# A minibinder on the helical surface of PilT

The surface covered by this binder was formed mainly by helices of the bacterial type IV pilus twitching motility protein PilT, together with nearby loops. It mixed nonpolar side chains with acidic and basic ones, and the 87-residue minibinder met it largely through its β-strands.

Target sequence: MQLSFVLQAVITQSLLPRIGGGRVPAVEVMVVTPAIRALIREDKVHQIYSAIQAGGKYGMQTMNMSLASLYLKRLITIEDAMRRSPDPNELSELIARQQMQAPARKGF

Starting binder: GDDGKPPEIKSIEVDSAEEGFEKVKPYEVKKVVPLLDMNNPERPYLVLVFARDKDGNKVKRIFKFKSEEEAKELVKKAEELKAAQQQ

Computed backbone of the complex, before any changes:
């Protein structure tokens, strides 16, 4: 039985210090759609990442999308977000882009 | 060499673009990203600099400004340096 037949979702968690105390999880979610299943069979790892980024309607998100969300909700510091990021350059671009879309905030 | 250098992100509080730029000049600048830090009302204007040192090691710096104008000026200086390094 191929792994692609049995998986429904893969969830990766990273715990970060919460501003104000305690901890909060950042979570990468891959829902195994037919497209993802095909990419797993073909071992196309970097295309899987792009599919997760585009898969918000299926509840998918990358680690960086989760970190950006936690930061924008003021739950973690920018330093901790960047320290735990698998790609801090991409994270910074994602945060900057979302700050430009907020009515009361903008990247300068 | 890899003599213990940190790929660590380093945060630096600065009051002027000149102060910030002195700490950027030694490096090969790859990307500059301005951000607003919603958790720090005293220094909300961030300039993230992604660079490499002379040995090719990754360098990441977060410059924290009180002044939007000074942060924008650092962005301008760092982008000019990046462009000059590509000649």
């Amino acid at each position: 039985m191929q792994l692609s037949f049995v998986l429904q979702a893969v969830i990766t968690q990273s715990l970060l210090p919460r501003i104000g105390g305690g901890r909060v999880p950042a979570v990468e979610v891959m829902v195994v759609t037919p497209a993802i299943r095909a990419l797993i069979r073909e071992d196309k790892v970097h295309q899987i990442y792009s599919a997760i980024q585009a898969g918000g309607k299926y509840g998918m998100q990358t680690m960086n999308m989760s970190l950006a969300s936690l930061y924008l909700k003021r739950l973690i510091t920018i330093e901790d977000a960047m320290r735990r990021s698998p790609d801090p350059n991409e994270l910074s671009e994602l945060i900057a882009r979302q700050q430009m879309q907020a009515p009361a905030r903008k990247g300068f | 060499g890899d003599d213990g250098k940190p790929p660590e992100i380093k945060s630096i509080e600065v009051d002027s673009a000149e102060e910030g730029f002195e700490k950027v000049k030694p490096y090969e600048v790859k990307k500059v990203v301005p951000l607003l830090d919603m958790n720090n009302p005293e220094r909300p204007y961030l300039v993230l600099v992604f660079a490499r040192d002379k040995d090719g090691n990754k360098v990441k710096r977060i410059f924290k400004f009180k002044s939007e104008e000074e942060a924008k000026e650092l962005v301008k200086k760092a982008e000019e340096l990046k462009a000059a390094q590509q000649q």

All structures and binding changes described here were computed from modelled interfaces, and none was measured.

At the outset, the binder's strands lay across target Ile78, Met82 and the stretch from Pro88 to Ala96. A binder loop reached target Tyr71 and Arg74, while several binder residues gathered around target Phe108. Each trial introduced mutations into the parent sequence, meaning the best design up to that point, and was compared with it.

## 1. K31T and D37Y

Binder Lys31, on the second strand, packed against target Asn89 and formed a salt bridge with Glu93. Binder Asp37, in the following loop, hydrogen-bonded to target Tyr71. The double mutant's predicted binding was diminished, and it was set aside. No reliable binding arrangement emerged. Both mutations removed a charged group with a polar partner, but their effects could not be separated.

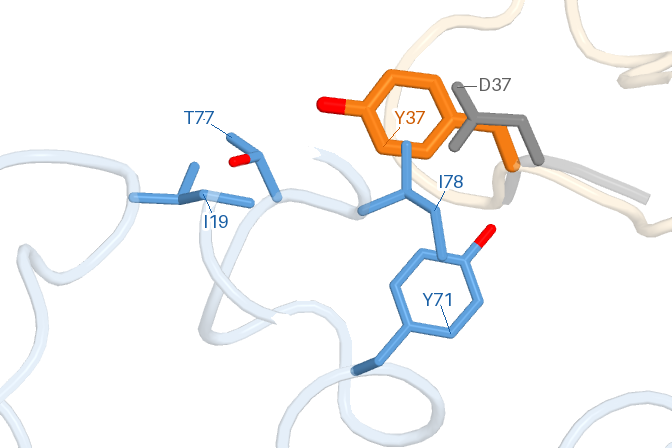
D37Y near target Ile19, Tyr71, Thr77 and Ile78, with the old side chain in gray, the new one in orange and target residues in blue. Here and below, any dashes link polar atoms that lie close in one sampled model; a bond that most other predictions lack is treated as absent in the text.

## 2. L35F and F50Y

Binder Leu35, on the second strand, touched target Ile95 and Ala96; Phe50, on the third, covered target Pro88, Asn89 and Ser92. This pair was best thought of as a downgrade to predicted binding, and the parent stood. The variant could not be placed with confidence. Either the larger residue at 35 or the added hydroxyl at 50 may have disturbed a close fit.

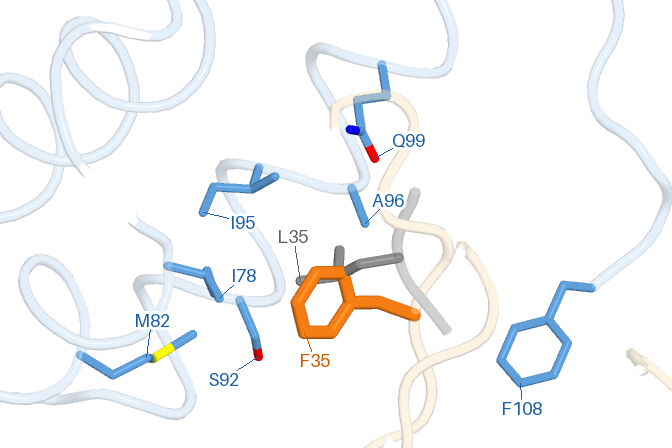
L35F among target residues including Met82, Ser92, Ile95 and Ala96.

## 3. M38E

Binder Met38 projected from the loop onto target Leu72 and Arg74. The takeaway for M38E was that predicted binding improved, making it the new parent sequence. Glu38 packed against Arg74 and formed salt bridges with target Arg74 and Lys106. Binder Leu36 also reached Lys106, while Asn39 left target Ile19. An acid suited these basic neighbors, although the gain might equally have come from removing methionine or resettling the loop.

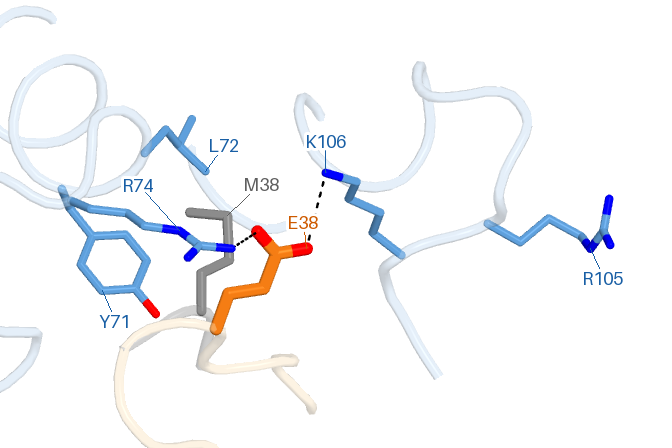
M38E with target Tyr71, Leu72, Arg74, Arg105 and Lys106.

## 4. V33Y

Binder Val33, on the second strand, touched only target Ser92. The V33Y variant showed improved predicted binding and was carried forward. Tyrosine kept that contact and extended to target Glu93, while binder Lys31 lost its salt bridge there and Asn39 regained target Ile19. The broad ring probably covered the helix well enough to outweigh the lost ion pair.

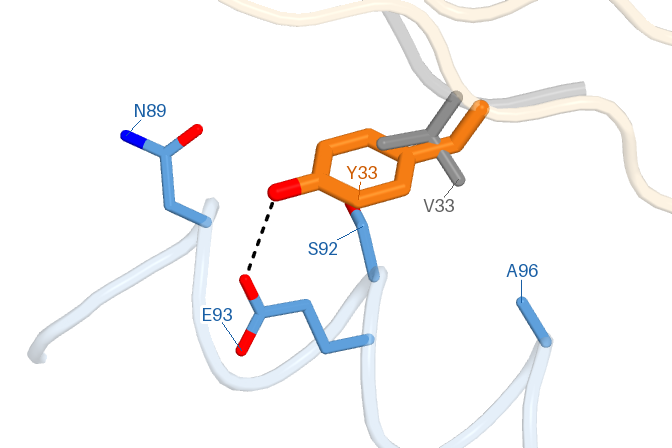
V33Y facing target Asn89, Ser92, Glu93 and Ala96.

## 5. D37T

In the parent sequence, binder Asp37 both packed against and hydrogen-bonded to target Tyr71. The mutant's predicted binding was greatly diminished, so aspartate stayed. No dependable complex was obtained. Threonine is uncharged and branches near the backbone, and may have suited neither the polar surroundings nor the shape of the loop.

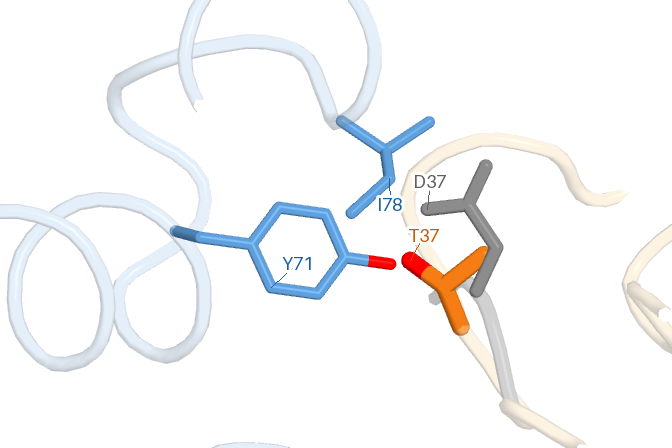
D37T laid onto the earlier design's pose, beside target Tyr71 and Ile78.

## 6. F50N

Binder Phe50 now spanned target Met82, Pro88, Asn89 and Ser92. F50N amounted to a severe downgrade in predicted binding and was discarded. Its position on the target was uncertain. A small polar amide presumably could not replace the nonpolar face that phenylalanine offered to methionine and proline.

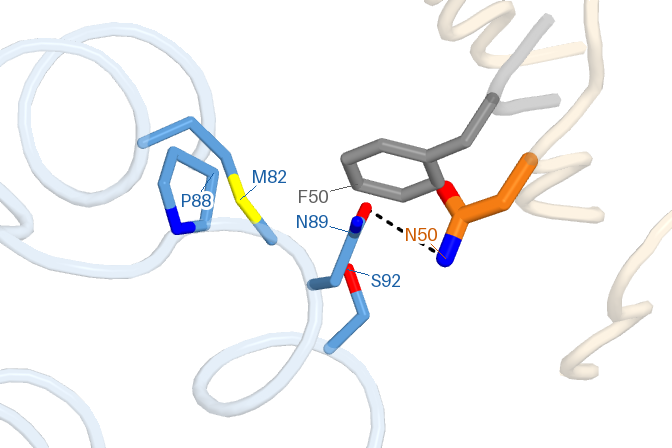
F50N with target Met82, Pro88, Asn89 and Ser92.

## 7. N39R and Y45Q

Binder Asn39, in the loop, touched target Ile19 and Arg74 and hydrogen-bonded to the backbone of Ile76. Binder Tyr45, on the third strand, rested against target Phe108. The upshot was that predicted binding deteriorated sharply, and neither mutation was kept.

The binder shifted, leaving Arg39 grazing target Ala102 and Pro103 and Gln45 without a stable partner. Binder Asp37 lost its hydrogen bond, Glu38 lost its packing on target Arg74, and binder Arg43 came close to that same arginine. Extra positive charge may have been unwelcome here, though Y45Q could also have contributed.

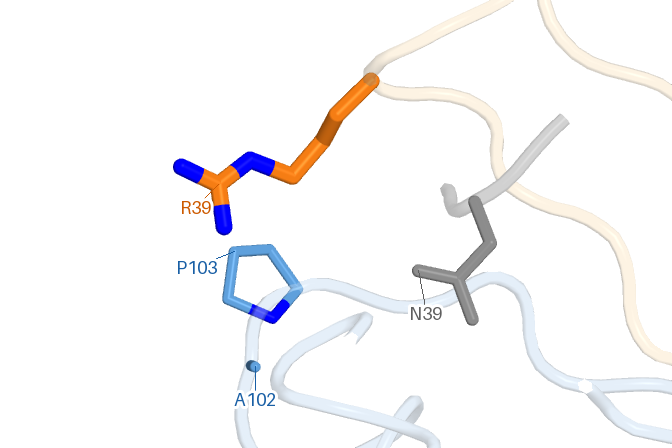
N39R near target Ala102 and Pro103, with the old binder laid onto the new pose.

## 8. N39S and K60L

Binder Asn39 still contacted target Ile19, Arg74 and the Ile76 backbone, while Lys60, on the fourth strand, touched target Pro88. This variant showed improved predicted binding and became the parent sequence.

Ser39 retained only the Arg74 contact. Leu60 packed against target Met82, which binder Phe50 no longer touched. Binder Pro7 met target Pro88, and the Leu36 backbone gained a hydrogen bond to target Tyr71. A smaller residue may have eased the loop's fit, and leucine was a natural neighbor for methionine, but neither mutation was tested alone.

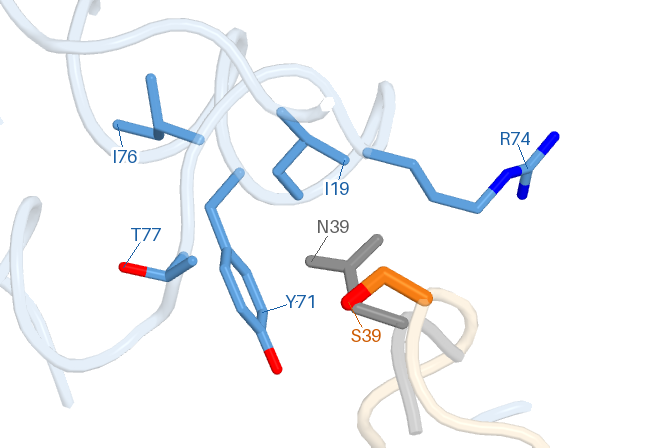
N39S with target Ile19, Tyr71, Arg74, Ile76 and Thr77.

## 9. K72G

Binder Lys72, on the second helix, lay against target Phe108. The mutant's predicted binding was essentially preserved, leaving the parent in place. Glycine scarcely reached the ring, suggesting that the lysine contact had contributed little.

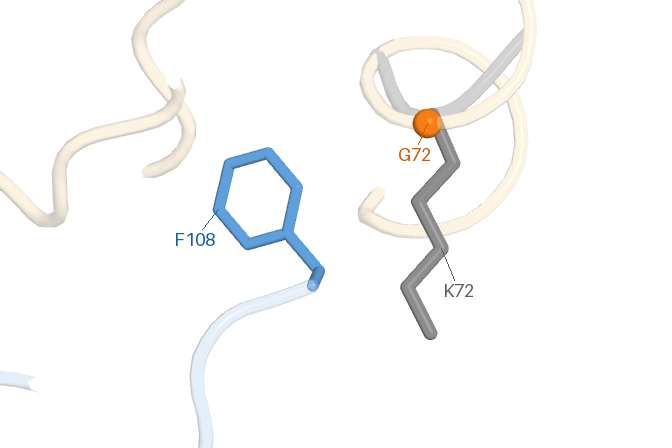
K72G beside target Phe108.

## 10. Y33S and D37Y

Binder Tyr33 packed on target Ser92 and Glu93 and by now also hydrogen-bonded to Glu93; Asp37 only brushed target Tyr71. The combination counted as a downgrade to predicted binding and was dropped.

The binder moved, and Ser33 hardly met Ser92. Tyr37 packed on target Gln99 and made backbone hydrogen bonds to Tyr71 and Gln99, but binder Leu35 lost target Ile95 and Ala96. The new contacts apparently did not repay the lost packing, whichever mutation drove the shift.

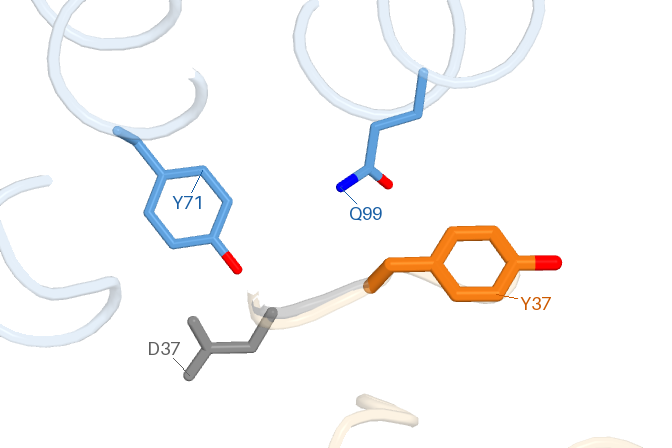
D37Y with target Tyr71 and Gln99.

## 11. E38D and Y45T

Binder Glu38 packed against target Arg74 and formed a salt bridge with it, and Tyr45 touched target Phe108. The takeaway was that predicted binding held roughly steady, so the parent remained. Asp38 kept the packing without the salt bridge, Thr45 still reached Phe108, and binder Leu36 picked up target Gln99. Unless the mutations offset each other, neither the ion pair nor a ring at 45 was essential.

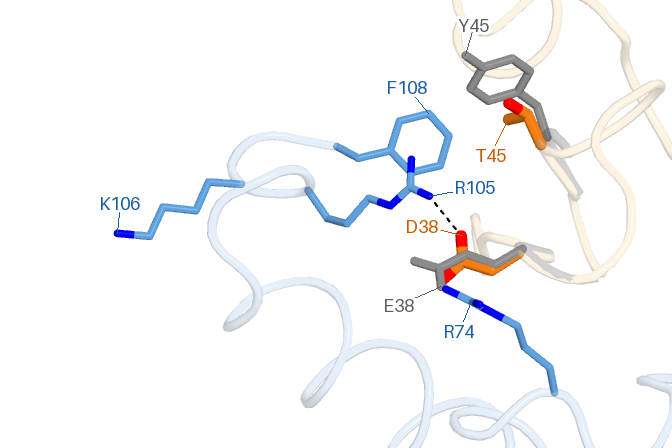
E38D and Y45T with target Arg74, Arg105, Lys106 and Phe108.

## 12. S11D and L35V

Binder Ser11, on the first strand, hydrogen-bonded to target Glu79, while Leu35 packed on target Ile95 and Ala96. The variant showed greatly reduced predicted binding and was not retained.

Asp11 placed its negative charge next to Glu79. Val35 touched target Tyr71 and Ile95 but missed Ala96, and binder Tyr33 switched its hydrogen bond from target Glu93 to Asn89. Repulsion between the acids was a plausible cause, possibly compounded by the shorter side chain at 35.

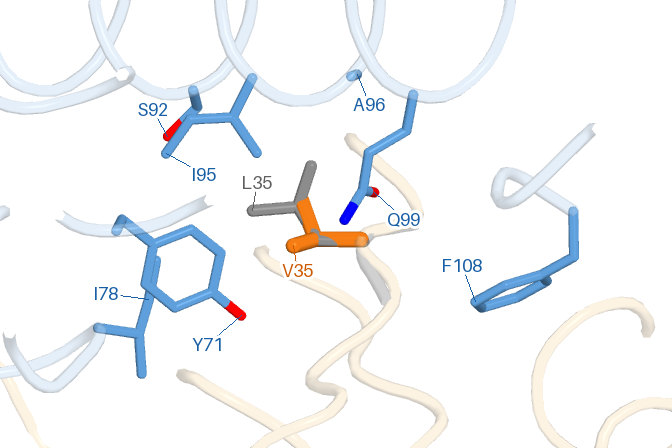
L35V among target residues including Tyr71, Ile95, Ala96 and Gln99.

## 13. K72I

Binder Lys72, still against target Phe108, was replaced with a branched nonpolar residue. The mutant's predicted binding was preserved, and the parent was unchanged. Ile72 made no lasting contact with the target. Like glycine, it suggested that this helix position was peripheral.

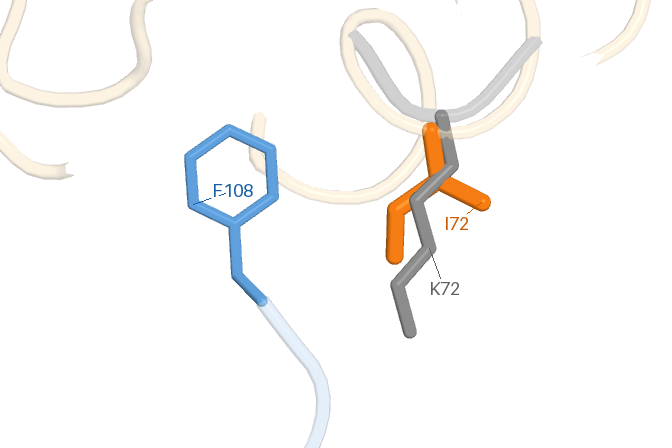
K72I beside target Phe108.

## 14. D37F and S39W

In the binder loop, Asp37 lay just within reach of target Tyr71, and Ser39 touched target Arg74. The two mutations represented a major downgrade to predicted binding and were left behind. Phe37 packed against Tyr71, while Trp39 contacted target Ile19 and Thr77 in place of Arg74. These contacts did not explain the loss; two large rings may have strained the loop.

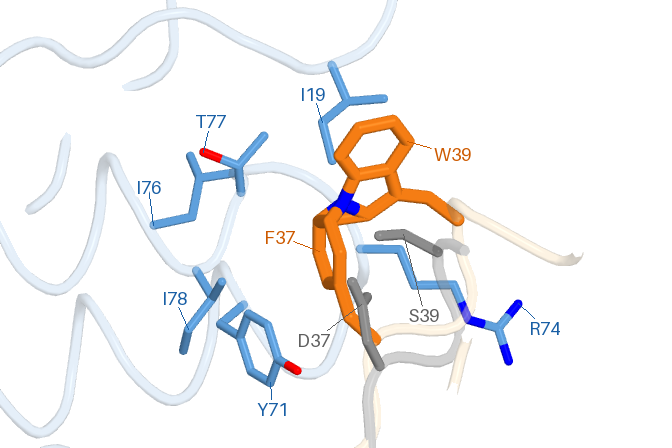
S39W and D37F with target residues including Ile19, Tyr71, Arg74 and Thr77.

## 15. Y45E

Binder Tyr45 packed against the aromatic ring of target Phe108. The verdict on Y45E was that predicted binding deteriorated steeply, and tyrosine stayed. No convincing placement was found. Since threonine had been tolerated alongside E38D, losing the ring seemed an incomplete explanation. Glutamate, like the glutamine tried earlier, may have put a strongly polar tip where nonpolar contact was preferred.

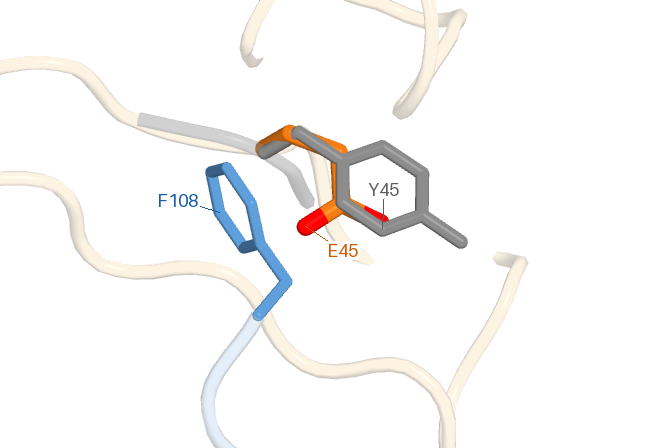
Y45E laid onto the earlier design's pose, beside target Phe108.

## 16. L36I

Binder Leu36, on the second strand, made backbone hydrogen bonds to target Tyr71 and Gln99. The L36I variant showed essentially unchanged predicted binding and did not replace the parent. Ile36 lost the Tyr71 bond but kept the one to Gln99, and packed against target Arg105 and Phe108. Branched residues sit comfortably in strands, which probably made the exchange easy.

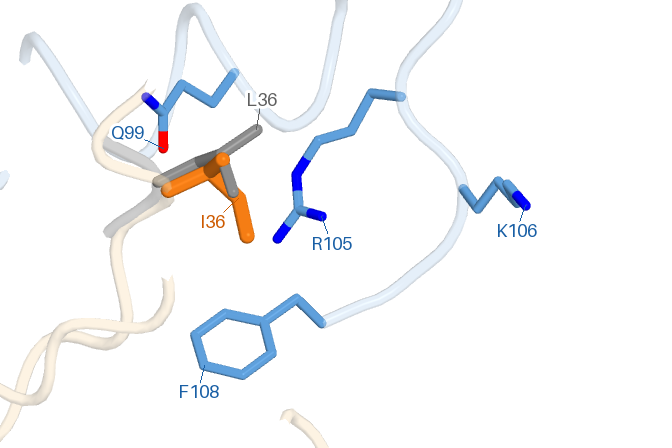
L36I with target Gln99, Arg105, Lys106 and Phe108.

## 17. E38L

Binder Glu38 engaged target Arg74 through both packing and a salt bridge. The leucine mutant's predicted binding was preserved, and the parent kept its glutamate. Leu38 still packed on Arg74, and binder Leu36 gained target Arg105. Contact with arginine's hydrocarbon stem may have been enough, so charge alone was unlikely to explain the earlier effect of M38E.

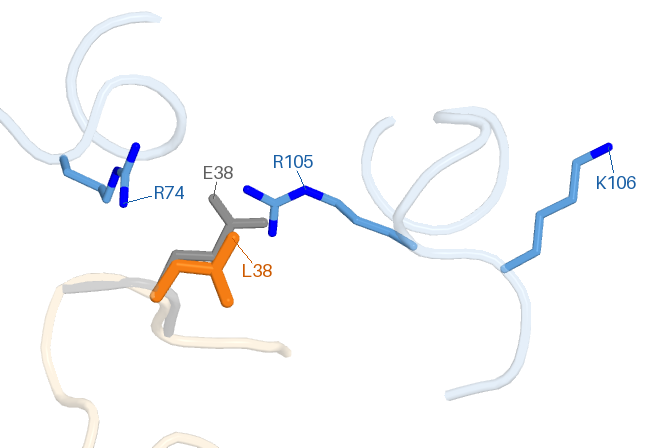
E38L with target Arg74, Arg105 and Lys106.

## 18. L36P

Binder Leu36 again started with backbone hydrogen bonds to target Tyr71 and Gln99. L36P was best regarded as a large downgrade to predicted binding and was rejected.

Pro36 kept the Gln99 bond and packed on target Gln99, Arg105 and Phe108, much as isoleucine had engaged this region. However, binder Leu35 lost target Ala96 and Leu48 lost target Met82. Isoleucine had also given up the Tyr71 bond, so the likelier cause was distortion of the strand by proline, with its rigid ring and missing backbone NH.

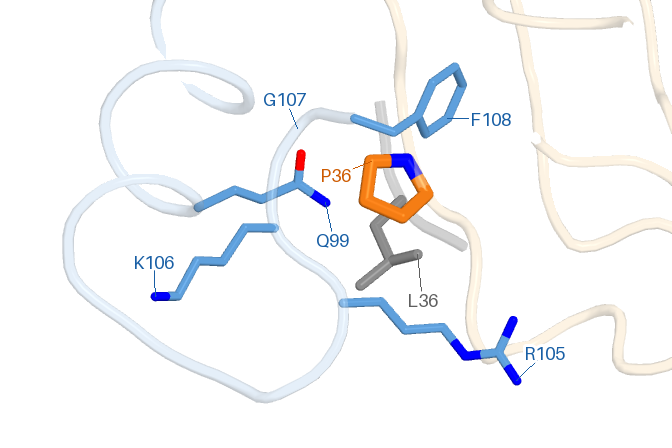
L36P with target Gln99, Arg105, Lys106, Gly107 and Phe108.

## 19. L60V

Binder Leu60 packed against target Met82 from the fourth strand. The takeaway for L60V was that predicted binding held steady, and leucine was retained. Val60 had no consistent target contact, while binder Tyr33 gained a hydrogen bond to target Asn89 and Leu48 reached target Ile78. The contact between position 60 and Met82 therefore seemed dispensable.

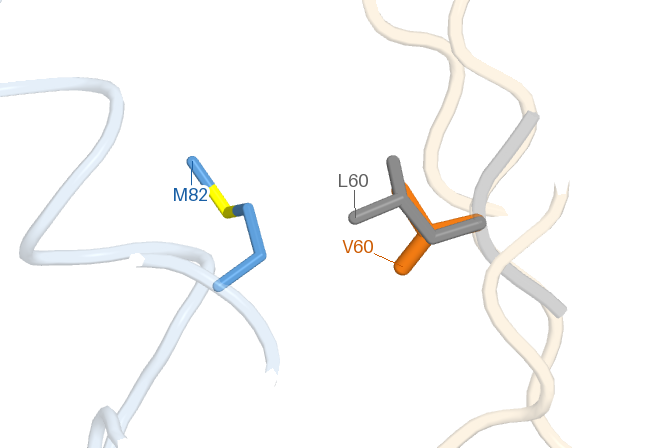
L60V near target Met82.

## The resulting design

The best design came from trial 8 and carried V33Y, M38E, N39S and K60L. Its interface was modelled with confidence, and its predicted binding was far better than that of the starting binder.

Final binder: GDDGKPPEIKSIEVDSAEEGFEKVKPYEVKKVYPLLDESNPERPYLVLVFARDKDGNKVLRIFKFKSEEEAKELVKKAEELKAAQQQ

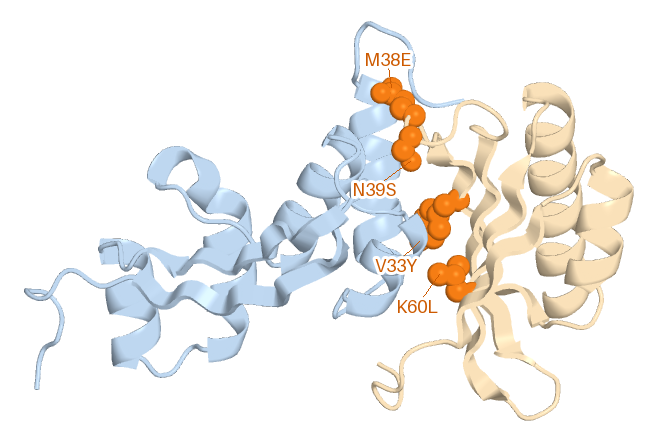
The final complex, with the target in pale blue, the binder in pale orange and side chains that differ from the start as orange spheres.

## What the predictions favored on this target

The predictions favored a sheet bearing large, mostly nonpolar side chains against the target helices: Phe50 over target Pro88, Asn89 and Ser92, Tyr33 across Ser92 and Glu93, and Leu35 on Ile95 and Ala96, although Leu35 was only varied in pairs. Binder Ile9, Leu46, Leu48 and Ile62 covered target Ile78 and Met82 but went untested. Position 36 called for a strand-compatible residue, leucine or isoleucine, with its backbone bonded to target Gln99.

In the binder loop, the preferred pattern was aspartate at 37, glutamate or leucine at 38 against target Arg74, and a small serine at 39. Aspartate also appeared acceptable at 38. Near target Phe108, tyrosine or possibly threonine suited binder position 45. Binder position 72 was permissive, and 60 accepted leucine or valine. Target Glu79 was met by a hydrogen bond from binder Ser11 and a salt bridge from Lys64.

The predictions disfavored threonine at 37, proline at 36, glutamate at 45 and asparagine at 50. Paired mutations further cautioned against aromatic rings at 37, bulky or positive residues at 39, and an acid at 11 facing target Glu79.